An arginine projected from a glycine-rich loop at the binding site of the target, a GNAT family acetyltransferase from Enterococcaceae. A 65-residue minibinder was varied against this site, each mutant being built on and compared with the running best. All structures and binding outcomes described here were computed, not measured.

Target sequence: MYTLHTNDTLSLVYKDALDIRKQVFIIEQQVPSEREIDTDEKQAVHFVLYNEQQIPVATVRLLASNDNTMKVQRMAVIKDARRKGYGKILIREIESYVKETKYQKISLGAQVSACDFYRHLGYQEKGDFFWDAGIKHITMTKFIY

Starting binder: NEEERIEKIKRVLREEYGFEESEIAKLSDEELLELADIYEEVREEGLRENASAFIQYMKRKVRSR

The predicted pose of the binder on its target:
């Protein structure tokens, strides 16, 4: 199993990332995928995890928020690959990537149910709870040295 | 057990997923267990898009009933 990343929206890696997100969004939500694709696709670094059969099974993207911080967005795992620790693998991969950049902090909007997951990975809550798309969230951050 | 999972998810739906009590009452045990699966996946792996997609789908479904 291996992870690839790209900032090129014409690449096959990006197409795999988008396909994973479309499967998760369309199949489970019954809403057109055009809401899922935004103007930040070209500015983000997209990561895709491939299994031993070279099937794309999980994706996440990183987007620069300011000079010091990258935001984690759009983490998705195909239905048949859930509960295999792939979310953790992707978070570790993006941390390794950020370590090689000028950025010093990773930030994300965590659903409250996910706080323990990110806390165990070394993330800390920052600020107040907020509602996003009708789901309760809190910002979580980790410094990468 | 399933009964504990159902009681837990009902609380999560109210407190974290923005469901009204009347909406929760319209969900079948099977639908509640599906939501419990998503909740547990979020806790275990942080599956943000998976959870957001399914929770929004279930909100729309129950609100149309």

That arginine, target R83, faced the binder's third helix, which also reached target S113 and A114. The following binder loop and fourth helix lay against target R74 to V77 and Q111. All replacements were in the binder.

## Mutant 1: R43E/E44V

In the third helix, R43 rested against target S113 and E44 formed a salt bridge with target R83. Replacing both was predicted to weaken binding greatly, and no reliable complex emerged. Valine could not keep the salt bridge, and E43 may have been repelled by target D116, but the effects were not separated.

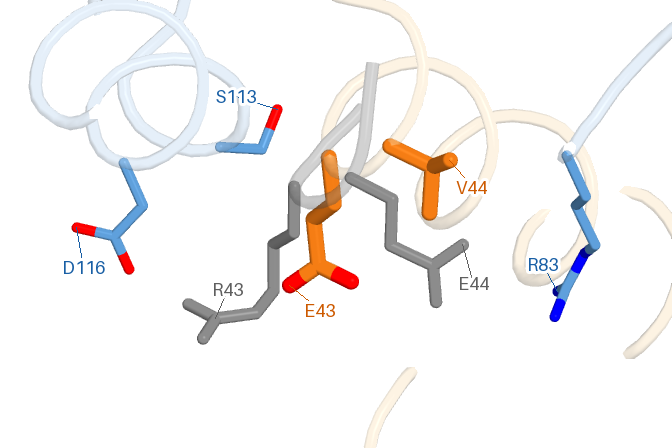
R43E/E44V near target R83, S113 and D116, with old side chains gray, new ones orange and target residues blue. Throughout, dashed lines are the polar contacts of just the one model drawn; the description keeps to bonds found in a majority of the models.

## Mutant 2: E41V/V42T

E41 lay against target R82 and R83, pairing with the charge of R82, while V42 touched target S113 and A114. Predicted binding fell sharply, and the binder could not be placed with confidence. Losing an acid beside the arginines may have mattered in this background, though the cause remained unresolved.

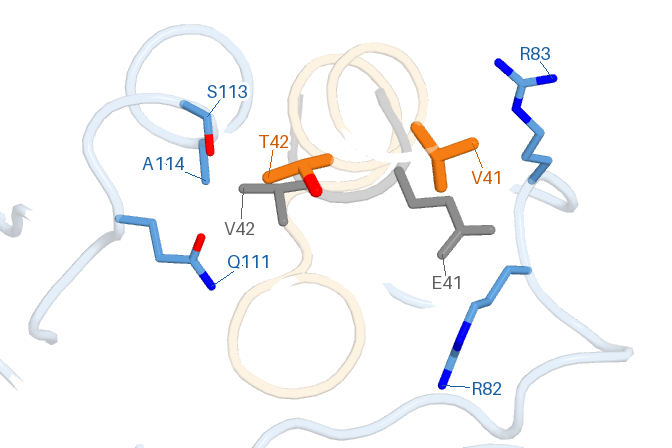
V42T/E41V near target R82, R83, S113 and A114.

## Mutant 3: L35F/R48E

L35, in the third helix, had no consistent target contact. R48, opening the fourth helix, made a backbone hydrogen bond to target Q111 and a salt bridge with target D132. The mutant was predicted to strengthen binding and became the running best.

E48 kept the backbone bond, settled against target A110, Q111 and A114, and hydrogen-bonded to target Y118 and the Q111 backbone. This pocket plausibly suited a smaller hydrogen-bond acceptor. F35 stayed off the interface, although an indirect contribution could not be excluded.

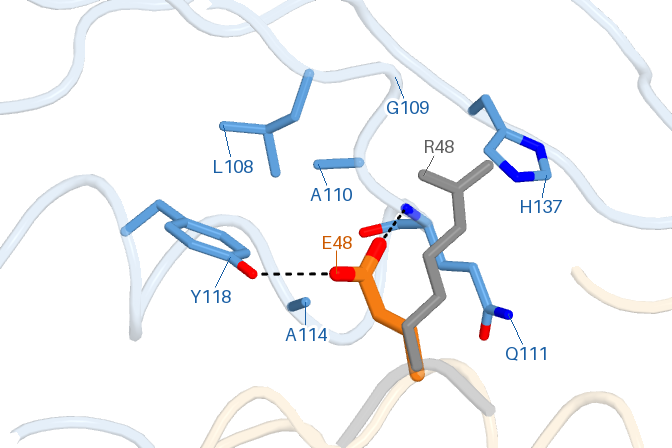
R48E among target A110, Q111, A114 and Y118.

## Mutant 4: Y57A/R60Y

Late in the fourth helix, Y57 grazed target Q30, and R60 grazed target Q30 and V31. Their replacement left predicted binding essentially unchanged and was not kept. A57 touched target Q29 and Y60 found no lasting partner, suggesting that this edge contributed little.

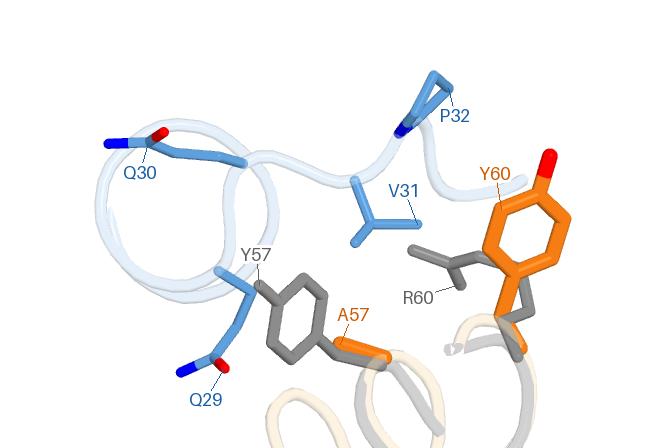
Y57A/R60Y beside target Q29, Q30 and V31.

## Mutant 5: E41D/E44S

Both glutamates formed salt bridges with target R83, and E41 also leaned on target R82. The prediction showed little difference in binding, so the running best stood. D41 retained a bridge to R83, whereas S44 only brushed it. The shorter acid may have sufficed to balance the arginine.

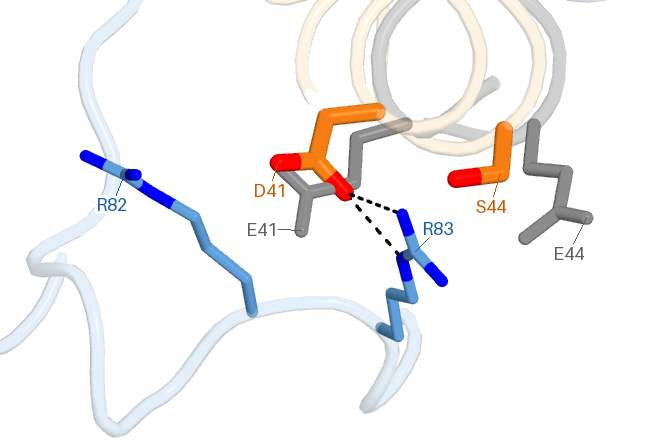
E41D/E44S beside target R82 and R83.

## Mutant 6: Y39R/A53V/R60E

Y39 lay against target S113, A53 in the fourth helix against target F25, and R60 only marginally against target Q30 and V31. Binding was predicted to stay about level, and the replacements were dropped. R39 hydrogen-bonded to S113, V53 still met F25, and E60 made no stable contact. Binder E41 lost its hold on target R83, so gains and losses may have cancelled.

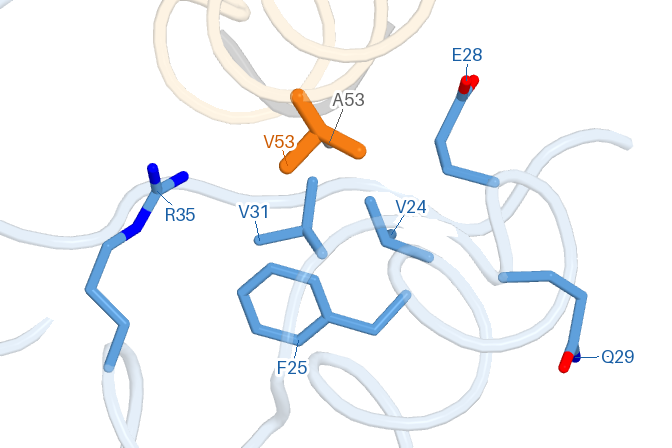
A53V near target V24, F25 and Q29.

## Mutant 7: E45R/R60H

E45, ending the third helix, lay against target R83 and hydrogen-bonded to its backbone, while R60 was peripheral. This pair had no appreciable effect on predicted binding and was not retained. R45 put a positive charge close to R83, and H60 held no contact. New interactions, including a backbone hydrogen bond between binder R43 and target F117, perhaps offset the repulsion.

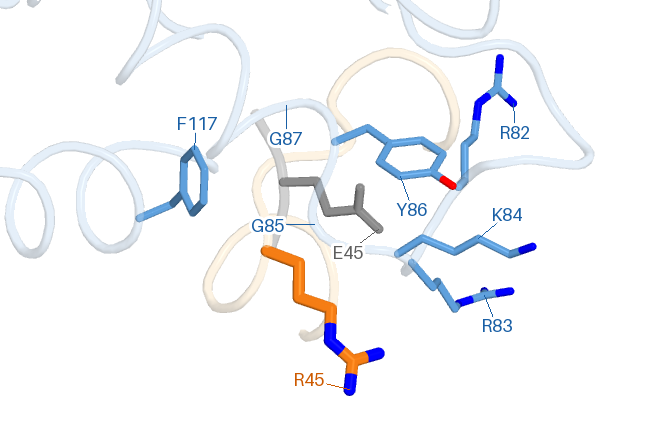
E45R beside the target segment from R82 to G87.

## Mutant 8: E16R/E45A

E16, in the first helix, touched target V112 and shared a backbone hydrogen bond with target K136. E45 again contacted target R83. The replacements were predicted to weaken binding severely, leaving no dependable binding geometry. R16 may have been repelled by K136, and alanine offered the target loop no polar side chain. Because E45R had been tolerated, loss of that acid alone seemed an insufficient explanation.

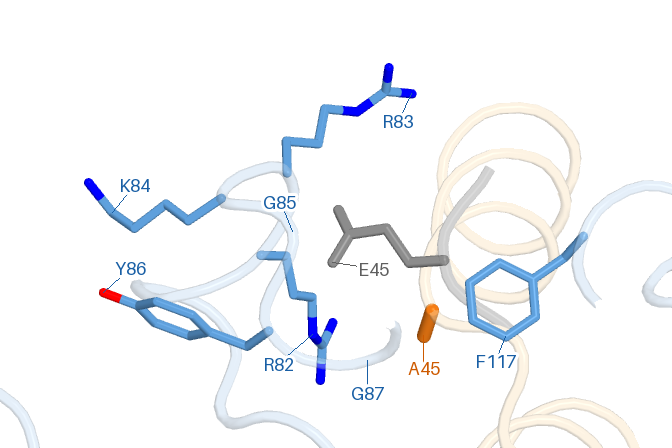
E45A laid onto the earlier design's pose, near target R82 to G87.

## Mutant 9: E41V/L47E/E48D

E41 contacted target R82 and R83, and L47, in the loop, lay against target V77 and R82. E48 occupied the pocket by target Q111 and Y118. Together the replacements were predicted to strengthen binding, and all were carried forward.

V41 still rested on both arginines without a salt bridge, and E47 lay along target M75, A76 and V77. D48 stayed on Q111 and bonded to the M75 backbone through both its side chain and its main chain. Binder E45 added bonds to the backbone of target G85, Y86 and G87. Better pairing with exposed backbone probably helped, though no replacement could be credited individually.

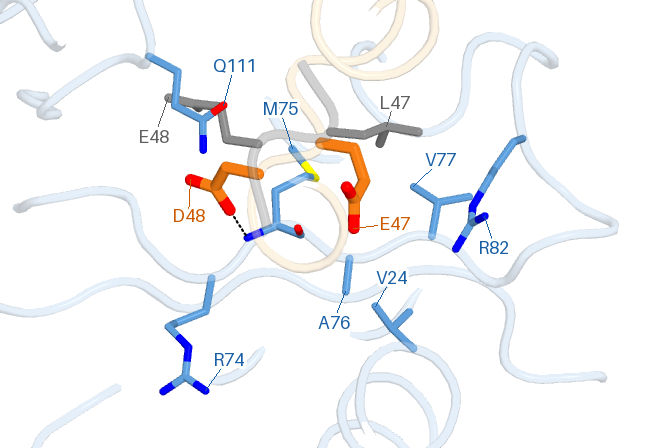
E48D/L47E near target M75, A76, V77 and Q111.

## Mutant 10: V42N/E45F/Q56R

V42 touched target S113 and A114, E45 bonded to the target backbone from R83 to G87, and Q56 in the fourth helix bonded to that of target A133. A large loss of binding was predicted. N42 kept only S113, F45 merely rested on R83, and R56 scarcely reached A133. The lost backbone bonds were a likely cause, since phenylalanine's ring could not replace them, but all the replacements gave up contacts.

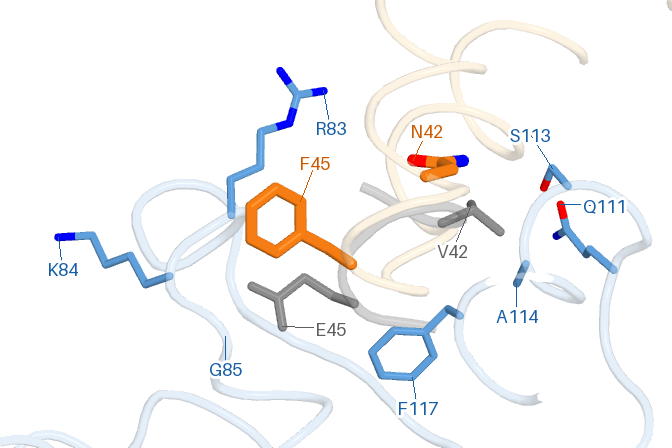
E45F/V42N near target R83, G85, S113 and A114.

## Mutant 11: G46K

G46, in the loop between the third and fourth helices, lightly touched target M75, A114, F117 and Y118. This single replacement was predicted to weaken binding drastically, and no credible complex was obtained. Lysine probably lacked room there, or the turn required backbone angles that favored glycine.

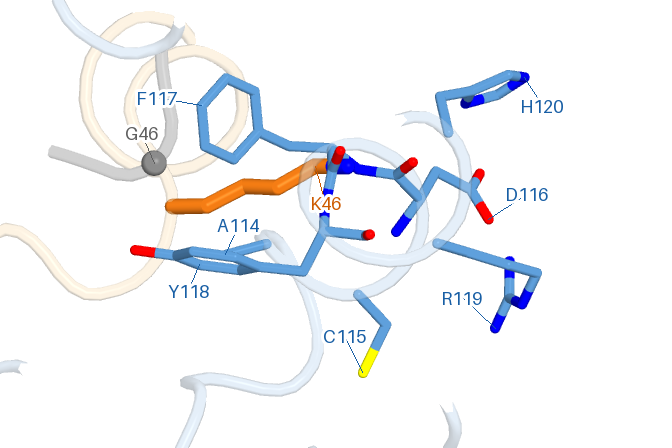
G46K laid onto the earlier design's pose, near target A114, F117 and Y118.

## Mutant 12: E47V/D48A/F54Y

E47 lay along target M75 to V77, and D48 bonded to target M75 and Q111. F54, in the fourth helix, had no regular partner. Predicted binding was much weaker. V47 and A48 retained only glancing contact with M75, and Y54 remained off the interface. Short nonpolar side chains apparently could not anchor this turn, although the earlier L47 had shown that position 47 need not be acidic.

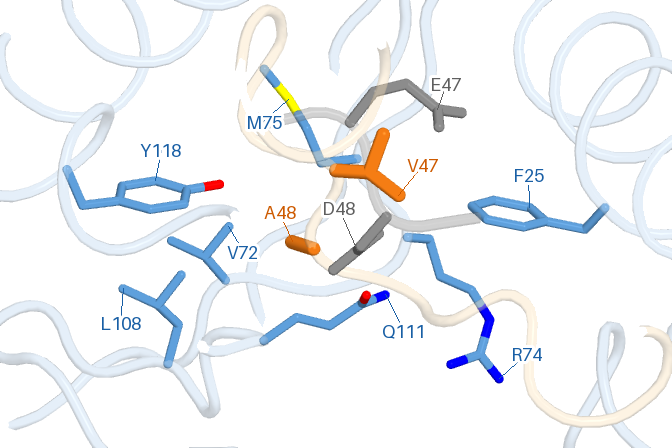
E47V/D48A near target R74, M75 and Q111.

## Mutant 13: E16K/E49Q/F54W

E16 contacted target V112 and K136, and F54 had no consistent contact. E49, early in the fourth helix, formed a salt bridge with target R74, touched target A76 and shared a backbone bond with target M75. The combination was predicted to weaken binding substantially, with the binder's position left uncertain. Removing acids near R74 and K136 may have been responsible, though tryptophan could also have disturbed the binder's fold.

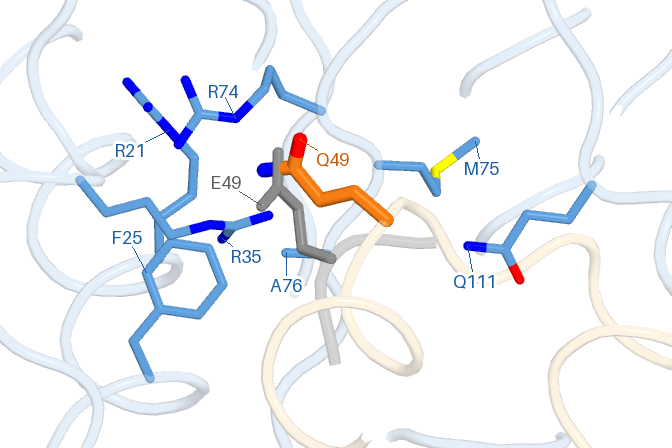
E49Q laid onto the earlier design's pose, near target R74, M75 and A76.

## Mutant 14: E15L/E34R/A53S

E15, in the first helix, skimmed target W131 and K136. E34, in the third, had no stable contact, and A53 lay against target F25. Binding was predicted to fall steeply. L15 and S53 kept the same partners, and R34 bonded to the backbone of target E28. Binder V41 and E45 no longer rested on target R83, but the contacts did not clearly explain so large a loss.

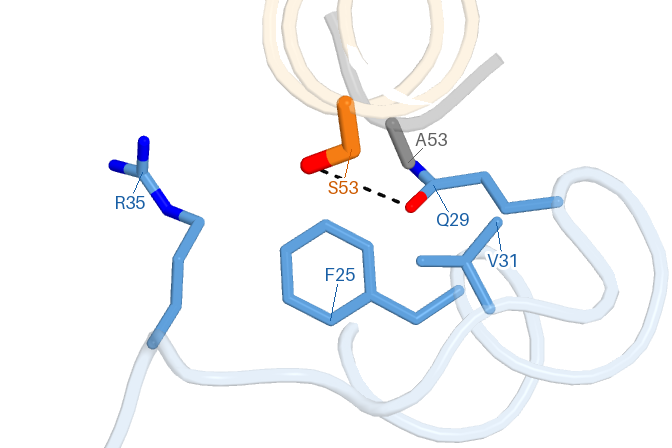
A53S near target F25, Q29 and V31.

## Mutant 15: E44Q/D48E/E49K

E44 and E49 formed salt bridges with target R83 and R74, respectively, and D48 bonded to target M75 and Q111. The prediction was for far weaker binding, with no trustworthy placement. Earlier designs had accommodated E48 and a neutral residue at 44, so lysine facing R74 was the leading suspect, though it was not tested alone.

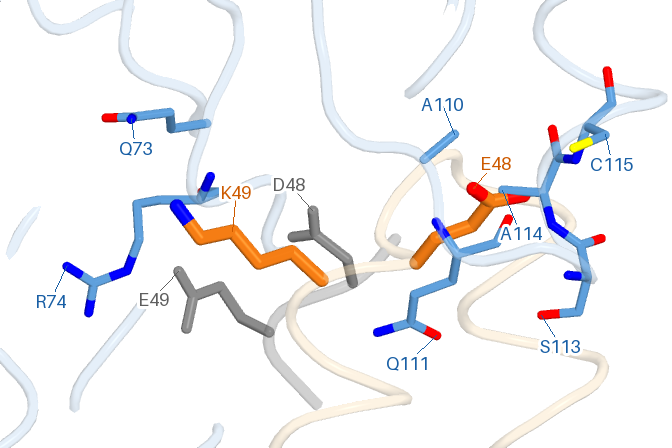
E49K/D48E laid onto the earlier design's pose, near target R74 and Q111.

## Mutant 16: V42T

V42 sat against target S113 and A114. Threonine was predicted to strengthen binding and was retained. T42 kept both contacts, while binder E16 gained a bond to the S113 backbone and binder R43 a salt bridge with target D116. A few other contacts lapsed.

A valine-shaped but more polar side chain may have suited this surface, although no hydrogen bond from T42 appeared. E41V/V42T had been strongly unfavorable in the starting binder, so its effect evidently depended on the other replacements.

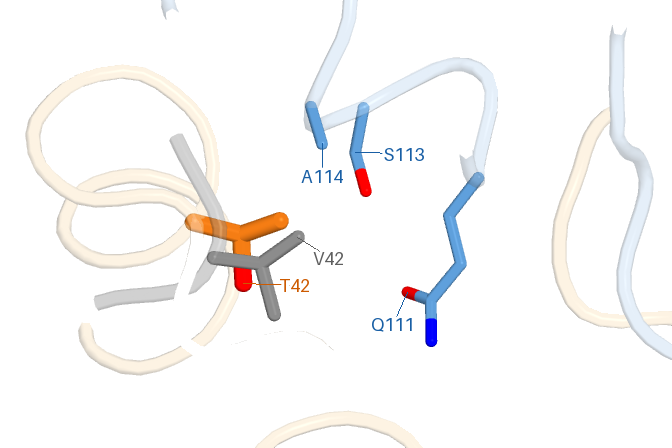
V42T beside target Q111, S113 and A114.

## Final design and preferences of the target

Mutant 16, carrying L35F/E41V/V42T/L47E/R48D relative to the start, was the best overall. It was predicted to bind far more strongly than the starting binder, with a confidently modelled interface.

Final binder: NEEERIEKIKRVLREEYGFEESEIAKLSDEELLEFADIYEVTREEGEDENASAFIQYMKRKVRSR

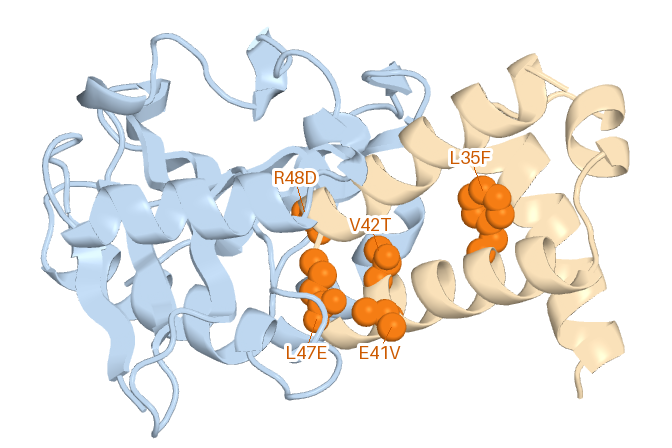
The final complex, with the target pale blue, the binder pale orange and side chains differing from the start as orange spheres.

The predictions favored an interface centered on binder positions 40 to 50. It had glycine at 46, glutamate at 47 along target V77 and R82, and a short acid at 48 beside target M75, Q111 and Y118. Acidic E49 faced target R74, and E40, E44 and E45 surrounded target R83, though not every acid there was essential. Small, branched V41 and T42 suited the design once 47 and 48 were acidic.

Outside this core, binder E16 met target V112, S113 and K136, binder A53 met target V24 and F25, and binder Q56 and K59 bonded to the backbone of target A133 and G134. Positions 57 and 60 tolerated change.

The clearest replacement to avoid was lysine at 46. On evidence from combined replacements only, the predictions also disfavored positive charge at 16, loss of the acid at 49, nonpolar residues at 45, and short nonpolar residues at 47 and 48.